Student: The target is 4-diphosphocytidyl-2-C-methyl-D-erythritol kinase from Actinomycetes: MILPAPTVHVRAPGKINLFFEVGALGADGYHDVASAYQAVSAYEDVWASASDDLTIEVTGSVDVAGVPLDARNLAVRAAQLVADEAGIDAGVHLRIVKGVPVAGGMGGGSADAAAALVACDALWGTGISPIRLRELAAELGADVPFALTGGTAIGLGRGDDLSPALARGRFDWVIVTSEDGLSTPAVFAALDAHRDDASLDIVPARRPMVDDAVLHALRAGDAHMLAASLRNDLQQAALALRPDLADLLETGRAAGALEGIVSGSGPTVAFLAAGPEAAIDLQIGLSAAGHVAHHVHGPVPGARVIHDD

The starting minibinder is: MEETREYSFTLKISGSKHKFTFTINGHKFSADFDSDTGKLTIPSEDEIAALKASMSAEDAAVLQRFIDSVEELA

In silico complex, binder last:
Amino acid sequence: MILPAPTVHVRAPGKINLFFEVGALGADGYHDVASAYQAVSAYEDVWASASDDLTIEVTGSVDVAGVPLDARNLAVRAAQLVADEAGIDAGVHLRIVKGVPVAGGMGGGSADAAAALVACDALWGTGISPIRLRELAAELGADVPFALTGGTAIGLGRGDDLSPALARGRFDWVIVTSEDGLSTPAVFAALDAHRDDASLDIVPARRPMVDDAVLHALRAGDAHMLAASLRNDLQQAALALRPDLADLLETGRAAGALEGIVSGSGPTVAFLAAGPEAAIDLQIGLSAAGHVAHHVHGPVPGARVIHDD
Amino acid sequence: MEETREYSFTLKISGSKHKFTFTINGHKFSADFDSDTGKLTIPSEDEIAALKASMSAEDAAVLQRFIDSVEELA
Repeated sequence: MILPAPTVHVRAPGKINLFFEVGALGADGYHDVASAYQAVSAYEDVWASASDDLTIEVTGSVDVAGVPLDARNLAVRAAQLVADEAGIDAGVHLRIVKGVPVAGGMGGGSADAAAALVACDALWGTGISPIRLRELAAELGADVPFALTGGTAIGLGRGDDLSPALARGRFDWVIVTSEDGLSTPAVFAALDAHRDDASLDIVPARRPMVDDAVLHALRAGDAHMLAASLRNDLQQAALALRPDLADLLETGRAAGALEGIVSGSGPTVAFLAAGPEAAIDLQIGLSAAGHVAHHVHGPVPGARVIHDD
Repeated sequence: MEETREYSFTLKISGSKHKFTFTINGHKFSADFDSDTGKLTIPSEDEIAALKASMSAEDAAVLQRFIDSVEELA
């Protein structure tokens, strides 16, 4: 009996940071962080099929400047990592459809990596445990473990030490993107420079932690409570590099957002709406002001195999 | 009537050799990169100009952003 060549389809979500606290710069050149992540309804789709070589095909937005074109592509690295872990000398063709805004702090590349890990594991039948798969994800990048997990979670360490957070109901967001990206290292460097220059040190020897107010708002499913607790330590640094984001934040509030926050290192801004109808009105208002605005909601599931009929 | 712009990017890895192919509305641009040597091979400026002349200005701008990204590998 001859069967069609198997193809595995995995969908993985982008994310926003509801809360981001950045610790002092460590002696190793890194910061400890505390983040609250929410997976949102902007998706990357990856199809994996058998091949003699490692190939990828990427389609979607015309903004190709943010898509890594070589071995630094996280989906390529993910496929290699699964093959190495399983001791397999096999190729794969990955077809990637990008639905998460590129270079916007929403983790599209991390979602691609998470989807590729799951797709290659399923395609090759490697039997890698969920715990081990999360460890491999952490090797690829700090945001990759969350793209596997989805939902709402707290990340400690470098953001990859995840614990689930209870979230009730649904939160509606309007995401505003821009064509120009921000370098994550540059945003962290700007934060560090700001802290040194102004003698604005964080409290000594304090590990970052997520505010209880965020956790309470998530458990309550209350958008007004959540709006009051949104915080991103990188926001001032992002605004220093991109002053136009300050005007955008004011515009979104004037258009009816409960609150706005820079997502991760930016330049994507997430505006929290009171509900789905308010999000529609907010998206219209931001679009009328000349912005590229997307209505999304969360939480949504992490990287998962999609079974089509 | 709304028309969908179609583009794709393909990367093929065979050992140290990487082949990039970008396609927009049937037009192709290809580049080769060797990760062992760091050598990037792309079409000449004349070949690129001819390719861009064969497509819309909008498509040529997208192609140029892809070319810029490939040149950053070197």

Tutor: Nothing here is measured in a lab; both the structures and the effect of each edit come from a prediction model.

Student: The first round changes binder serine 8 to threonine. What happens?

Tutor: The edit is predicted to improve binding. In the binder's first strand, Ser8 lies against target Thr59, whereas Thr8 rests on target Glu57. Binder Thr10 also reaches Glu57, and binder Arg5 gains a backbone hydrogen bond with target Val62. Threonine's branched side chain favors strands, so it may steady this one against the target's strand. This design becomes the parent.

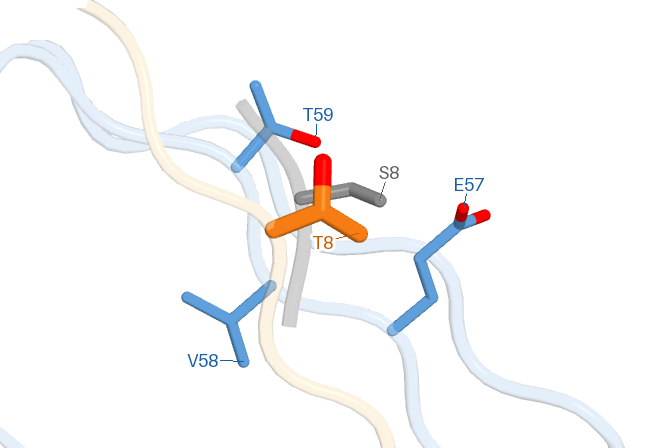
Binder serine 8 to threonine beside target Glu57, Val58 and Thr59, with the old side chain gray, the new one orange and target residues blue. These views use one predicted model apiece and draw its polar contacts as dashes; the discussion ignores those that don't recur across predictions.

Student: What about arginine 65 to lysine, in the binder's second helix?

Tutor: Predicted binding is about the same. Arg65 only grazes target Gly66, Val67 and Leu69, and lysine grazes just Leu69, while binder Thr10 loses touch with target Glu57. Trading one flexible, positive side chain for another seems to matter little at this fringe. The parent stays.

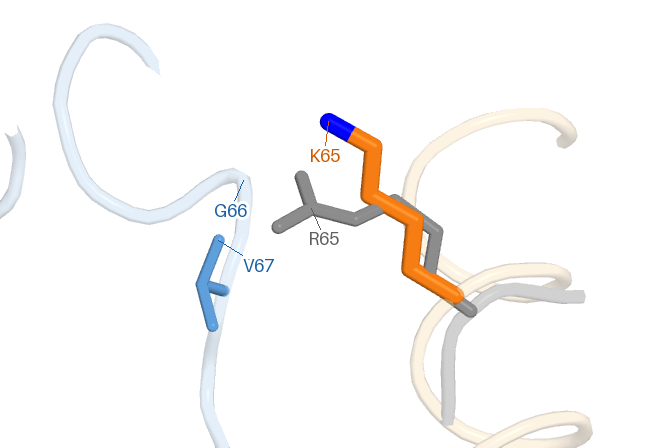
Binder arginine 65 to lysine, near target Gly66 and Val67.

Student: And phenylalanine 9 to valine, back in the first strand?

Tutor: That comes out far ahead in the prediction. Phe9 presses on target Ile56 and Val58; valine keeps the backbone hydrogen bond with Val58 but leans on target Val64 instead. The binder shifts, so that its Glu6 meets target Thr59, its Thr8 hydrogen-bonds to Thr59, and its Leu11 reaches target Leu69. Binder Arg5 and Tyr7 lose contacts with target Val62 and Gly60, respectively. Perhaps the ring is too bulky to let the strands settle together. Val9 is carried forward.

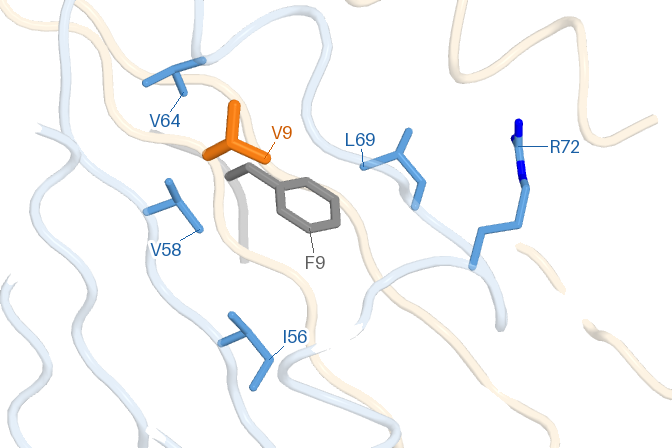
Binder phenylalanine 9 to valine, among target Ile56, Val58, Val64, Leu69 and Arg72.

Student: How does phenylalanine 66 to leucine fare in the second helix?

Tutor: Predicted binding is much weaker. Phe66 spans target Ala65 and Leu69, but leucine reaches only Ala65, and binder Val70 loses Leu69 too. New contacts, from binder Tyr7 to target Val64 and binder Phe22 to target Leu69, do not compensate. The broad ring is probably needed to close the hydrophobic surface around Leu69, and the parent keeps it.

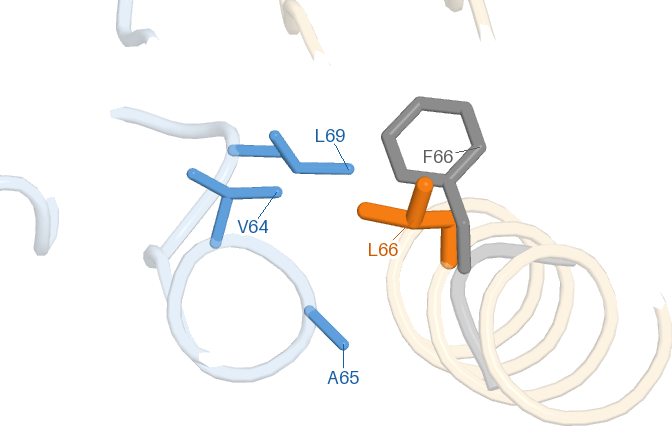
Binder phenylalanine 66 to leucine, with target Val64, Ala65 and Leu69.

Student: Suppose the first strand takes two edits, leucine 11 to isoleucine and isoleucine 13 to valine.

Tutor: The pair is predicted to diminish binding sharply. Both backbone hydrogen bonds to the target survive, but position 11 trades target Leu69 for Val76, while the shorter Val13 loses Val76 and retains target Leu54. The binder also moves, regaining contacts at Arg5 and Tyr7 but separating its Val9 from target Val64 and its Ser14 from target Asp53. Side-chain shape seems to matter beyond greasiness, though this round cannot divide the blame. Neither edit is kept.

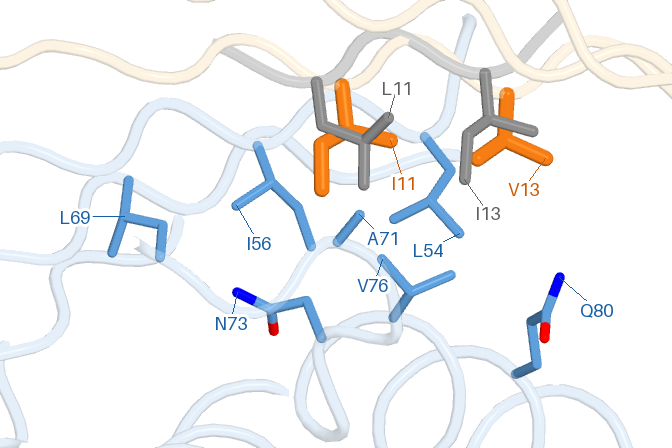
Binder leucine 11 to isoleucine and isoleucine 13 to valine, with target residues including Leu54, Ile56, Leu69 and Val76.

Student: What of binder leucine 11 to methionine together with serine 69 to arginine?

Tutor: By the model, that design is less likely to bind. Met11 keeps the backbone bond to target Ile56 and the contact with target Leu69, and adds packing against target Ile56 and Asn73. In the second helix, Ser69 skims target Ala65 and Leu69; arginine also skims Gly66 and Pro68 without gripping anything. The contacts do not explain the decline, and either edit could be responsible. The parent is unchanged.

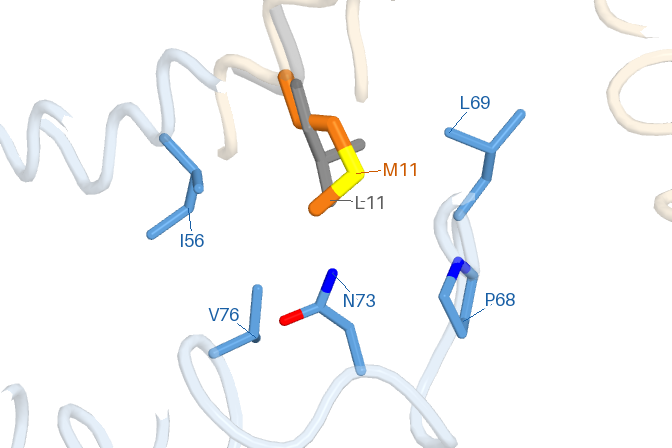
Binder leucine 11 to methionine, with target Ile56, Pro68, Leu69, Asn73 and Val76.

Student: Now take binder glutamate 6 to leucine with serine 69 to asparagine.

Tutor: Together they are predicted to boost binding. Position 6, in the loop before the first strand, moves from target Thr59 to Gly60. Where serine makes only glancing contact, Asn69 hydrogen-bonds to the backbone of target Ala65 and Val67 and nestles against target Gly66 and Leu69. Binder Val9 also gains Val67. A short amide is well suited to exposed backbone, which is a plausible reason for the gain, but Leu6 may contribute too. Both enter the parent.

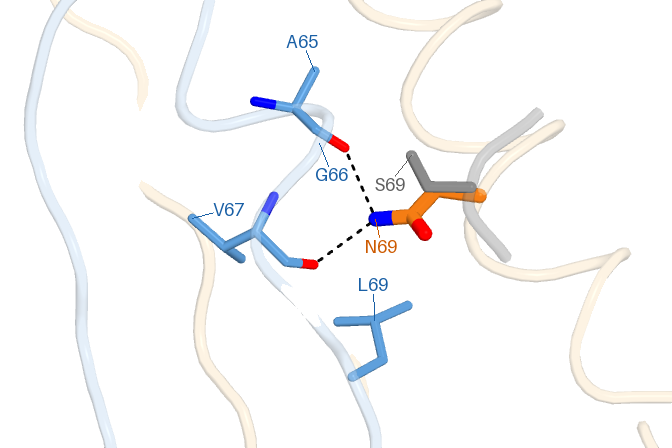
Binder serine 69 to asparagine, beside target Ala65, Gly66, Val67 and Leu69.

Student: What does binder isoleucine 13 to valine do alone?

Tutor: It is predicted to impair binding. Ile13 fits against target Leu54 and Val76; valine, one carbon shorter, keeps the backbone bond with Leu54 but loses both packing contacts. That reach appears to matter. The earlier pairing with Ile11 falls further, hinting that Ile11 has its own cost, although the parents differ. Ile13 stays.

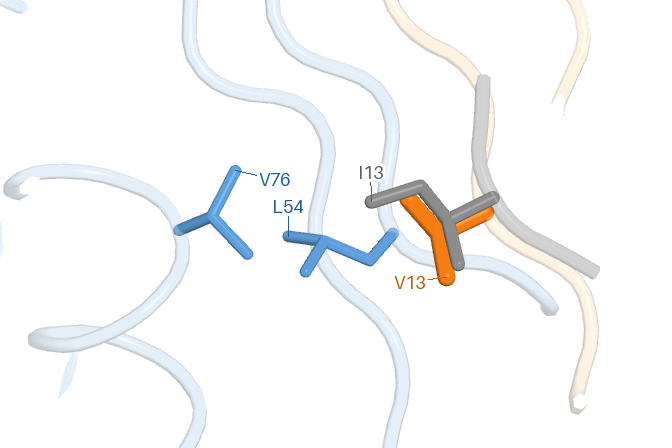
Binder isoleucine 13 to valine, facing target Leu54 and Val76.

Student: How about binder isoleucine 24 to valine plus arginine 65 to methionine?

Tutor: The prediction is essentially level with the parent. Position 24, in the second strand, has no lasting contact with the target either way. Arg65 now brushes target Val62, Asp63 and Ala65, and methionine settles on Ala65 with no net benefit. The positive charge therefore looks dispensable, but neither edit is adopted.

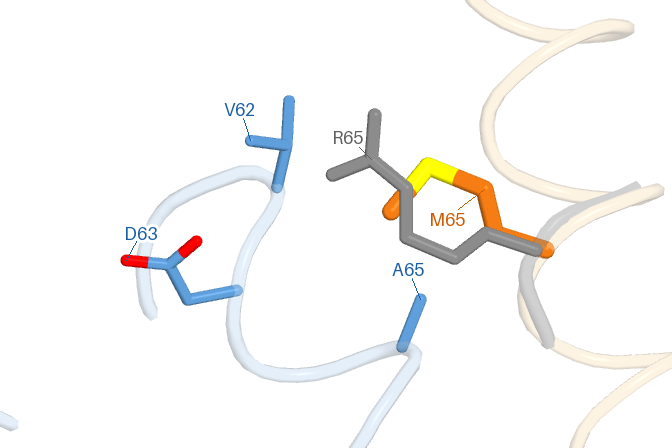
Binder arginine 65 to methionine, near target Val62, Asp63 and Ala65.

Student: And binder arginine 65 to tyrosine?

Tutor: It comes out far behind in the prediction. Arginine's contacts are light, yet with tyrosine the model cannot place the binder reliably, so there are no new contacts to interpret. Since flexible lysine and methionine are tolerated, a rigid ring may crowd this edge of the interface, but that is only an inference. Arg65 remains.

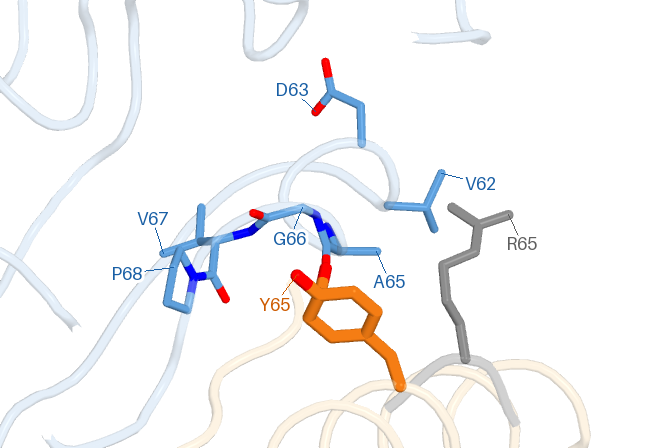
Binder arginine 65 to tyrosine, with target Val62, Asp63, Ala65, Gly66, Val67 and Pro68.

Student: What follows from tyrosine 7 to leucine in the first strand?

Tutor: Predicted binding is weaker. Tyr7 lies across target Ser61 and Val62. Leucine preserves the backbone hydrogen bond with target Gly60 and the Val62 contact, but exchanges Ser61 for target Val64 and Ala65. A flat ring may cover the stretch around Ser61 better, though the contacts alone do not settle it. The parent retains Tyr7.

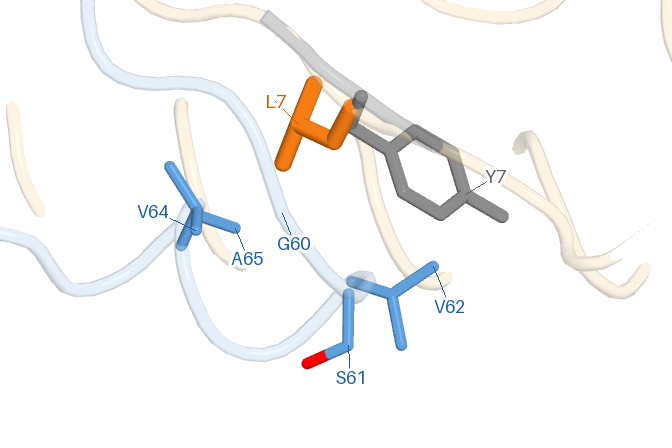
Binder tyrosine 7 to leucine, with target Gly60, Ser61, Val62, Val64 and Ala65.

Student: Consider binder leucine 11 to valine combined with arginine 65 to tyrosine.

Tutor: This design is far less likely to bind, by the model. No dependable arrangement emerges to compare with Leu11's hold on target Ile56 and Leu69, or Arg65's light touch nearby. Tyr65 alone already has that effect, so we learn little about Val11. Both edits are dropped.

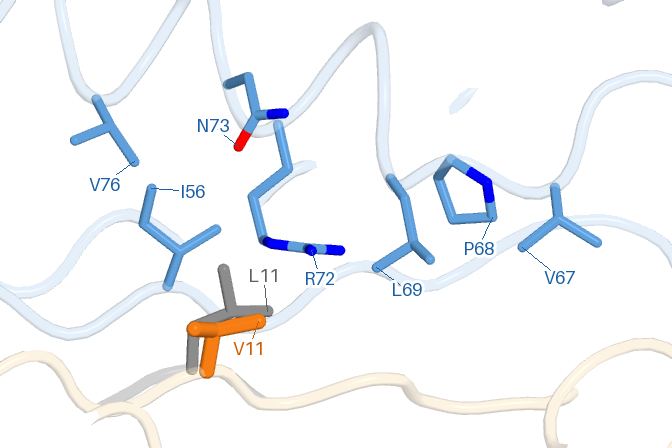
Binder leucine 11 to valine, with target residues including Ile56, Leu69 and Val76.

Student: What about binder serine 14 to tyrosine and phenylalanine 20 to methionine?

Tutor: Predicted binding hardly moves. At the end of the first strand, Ser14 hydrogen-bonds to target Asp53, which tyrosine merely brushes. In the second strand, Met20 rests on target Leu69 just as Phe20 does. Unless the edits offset each other, neither that hydrogen bond nor the ring is essential. The parent stands.

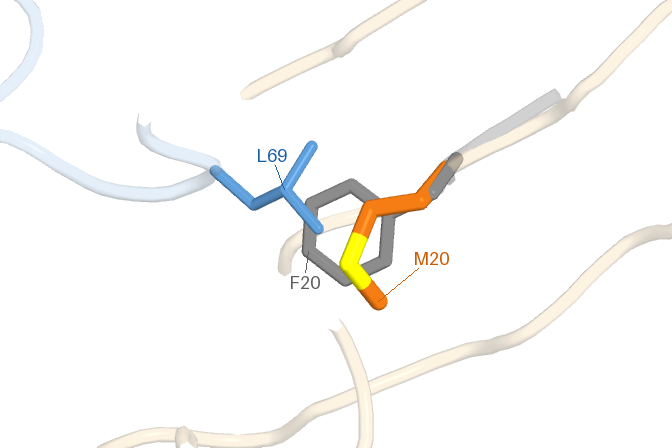
Binder phenylalanine 20 to methionine, against target Leu69.

Student: And binder phenylalanine 20 to leucine?

Tutor: It ties with the parent in the prediction and is not kept. Leucine preserves the contact with target Leu69, suggesting that several sizeable hydrophobic side chains can serve here, whereas the same edit at binder position 66 loses that contact.

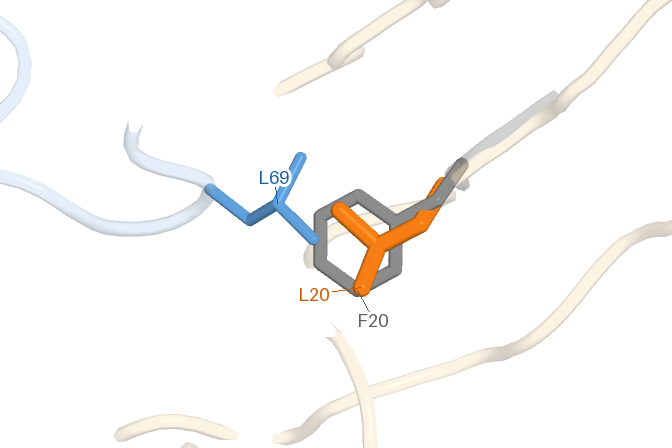
Binder phenylalanine 20 to leucine, against target Leu69.

Student: Which design is best overall?

Tutor: The one carrying Leu6, Thr8, Val9 and Asn69. It comes out far ahead of the start in the prediction, with a confidently modelled interface. Its sequence is: MEETRLYTVTLKISGSKHKFTFTINGHKFSADFDSDTGKLTIPSEDEIAALKASMSAEDAAVLQRFIDNVEELA

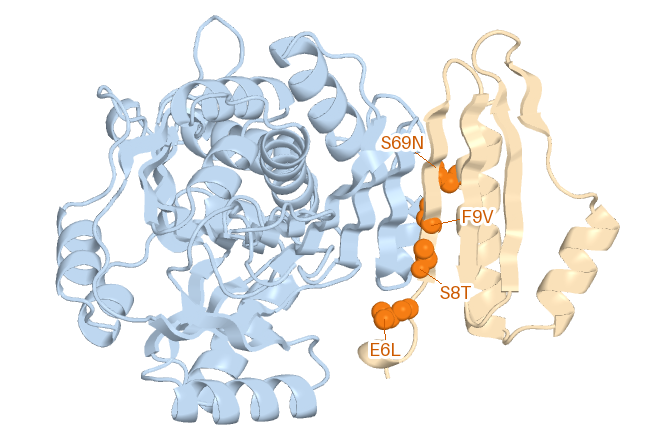
The whole final complex, with the target pale blue, the binder pale orange and side chains that differ from the start as orange spheres.

Student: So what does this target want from a binder?

Tutor: The predictions favor a strand whose backbone, at binder positions 7, 9, 11 and 13, pairs with target Gly60, Val58, Ile56 and Leu54. Along it they favor tyrosine at 7, threonine at 8, compact valine at 9 and isoleucine at 13, long enough to reach target Val76. Leucine is the safest choice at 11, though its replacements appear only alongside other edits. Binder Lys12 forms a salt bridge with target Asp53, but its importance is untested.

The other focus is target Leu69, surrounded by binder Leu11, Phe20, Phe66, Val70 and Leu73. There the model prefers a ring at 66 and accepts other hydrophobic residues at 20. It also favors Asn69, bonded to the nearby target backbone, in combination with Leu6. Binder position 65 tolerates flexible side chains. The predictions argue against tyrosine at 65, bulky phenylalanine at 9, and trimming the side chains at 7, 13 or 66.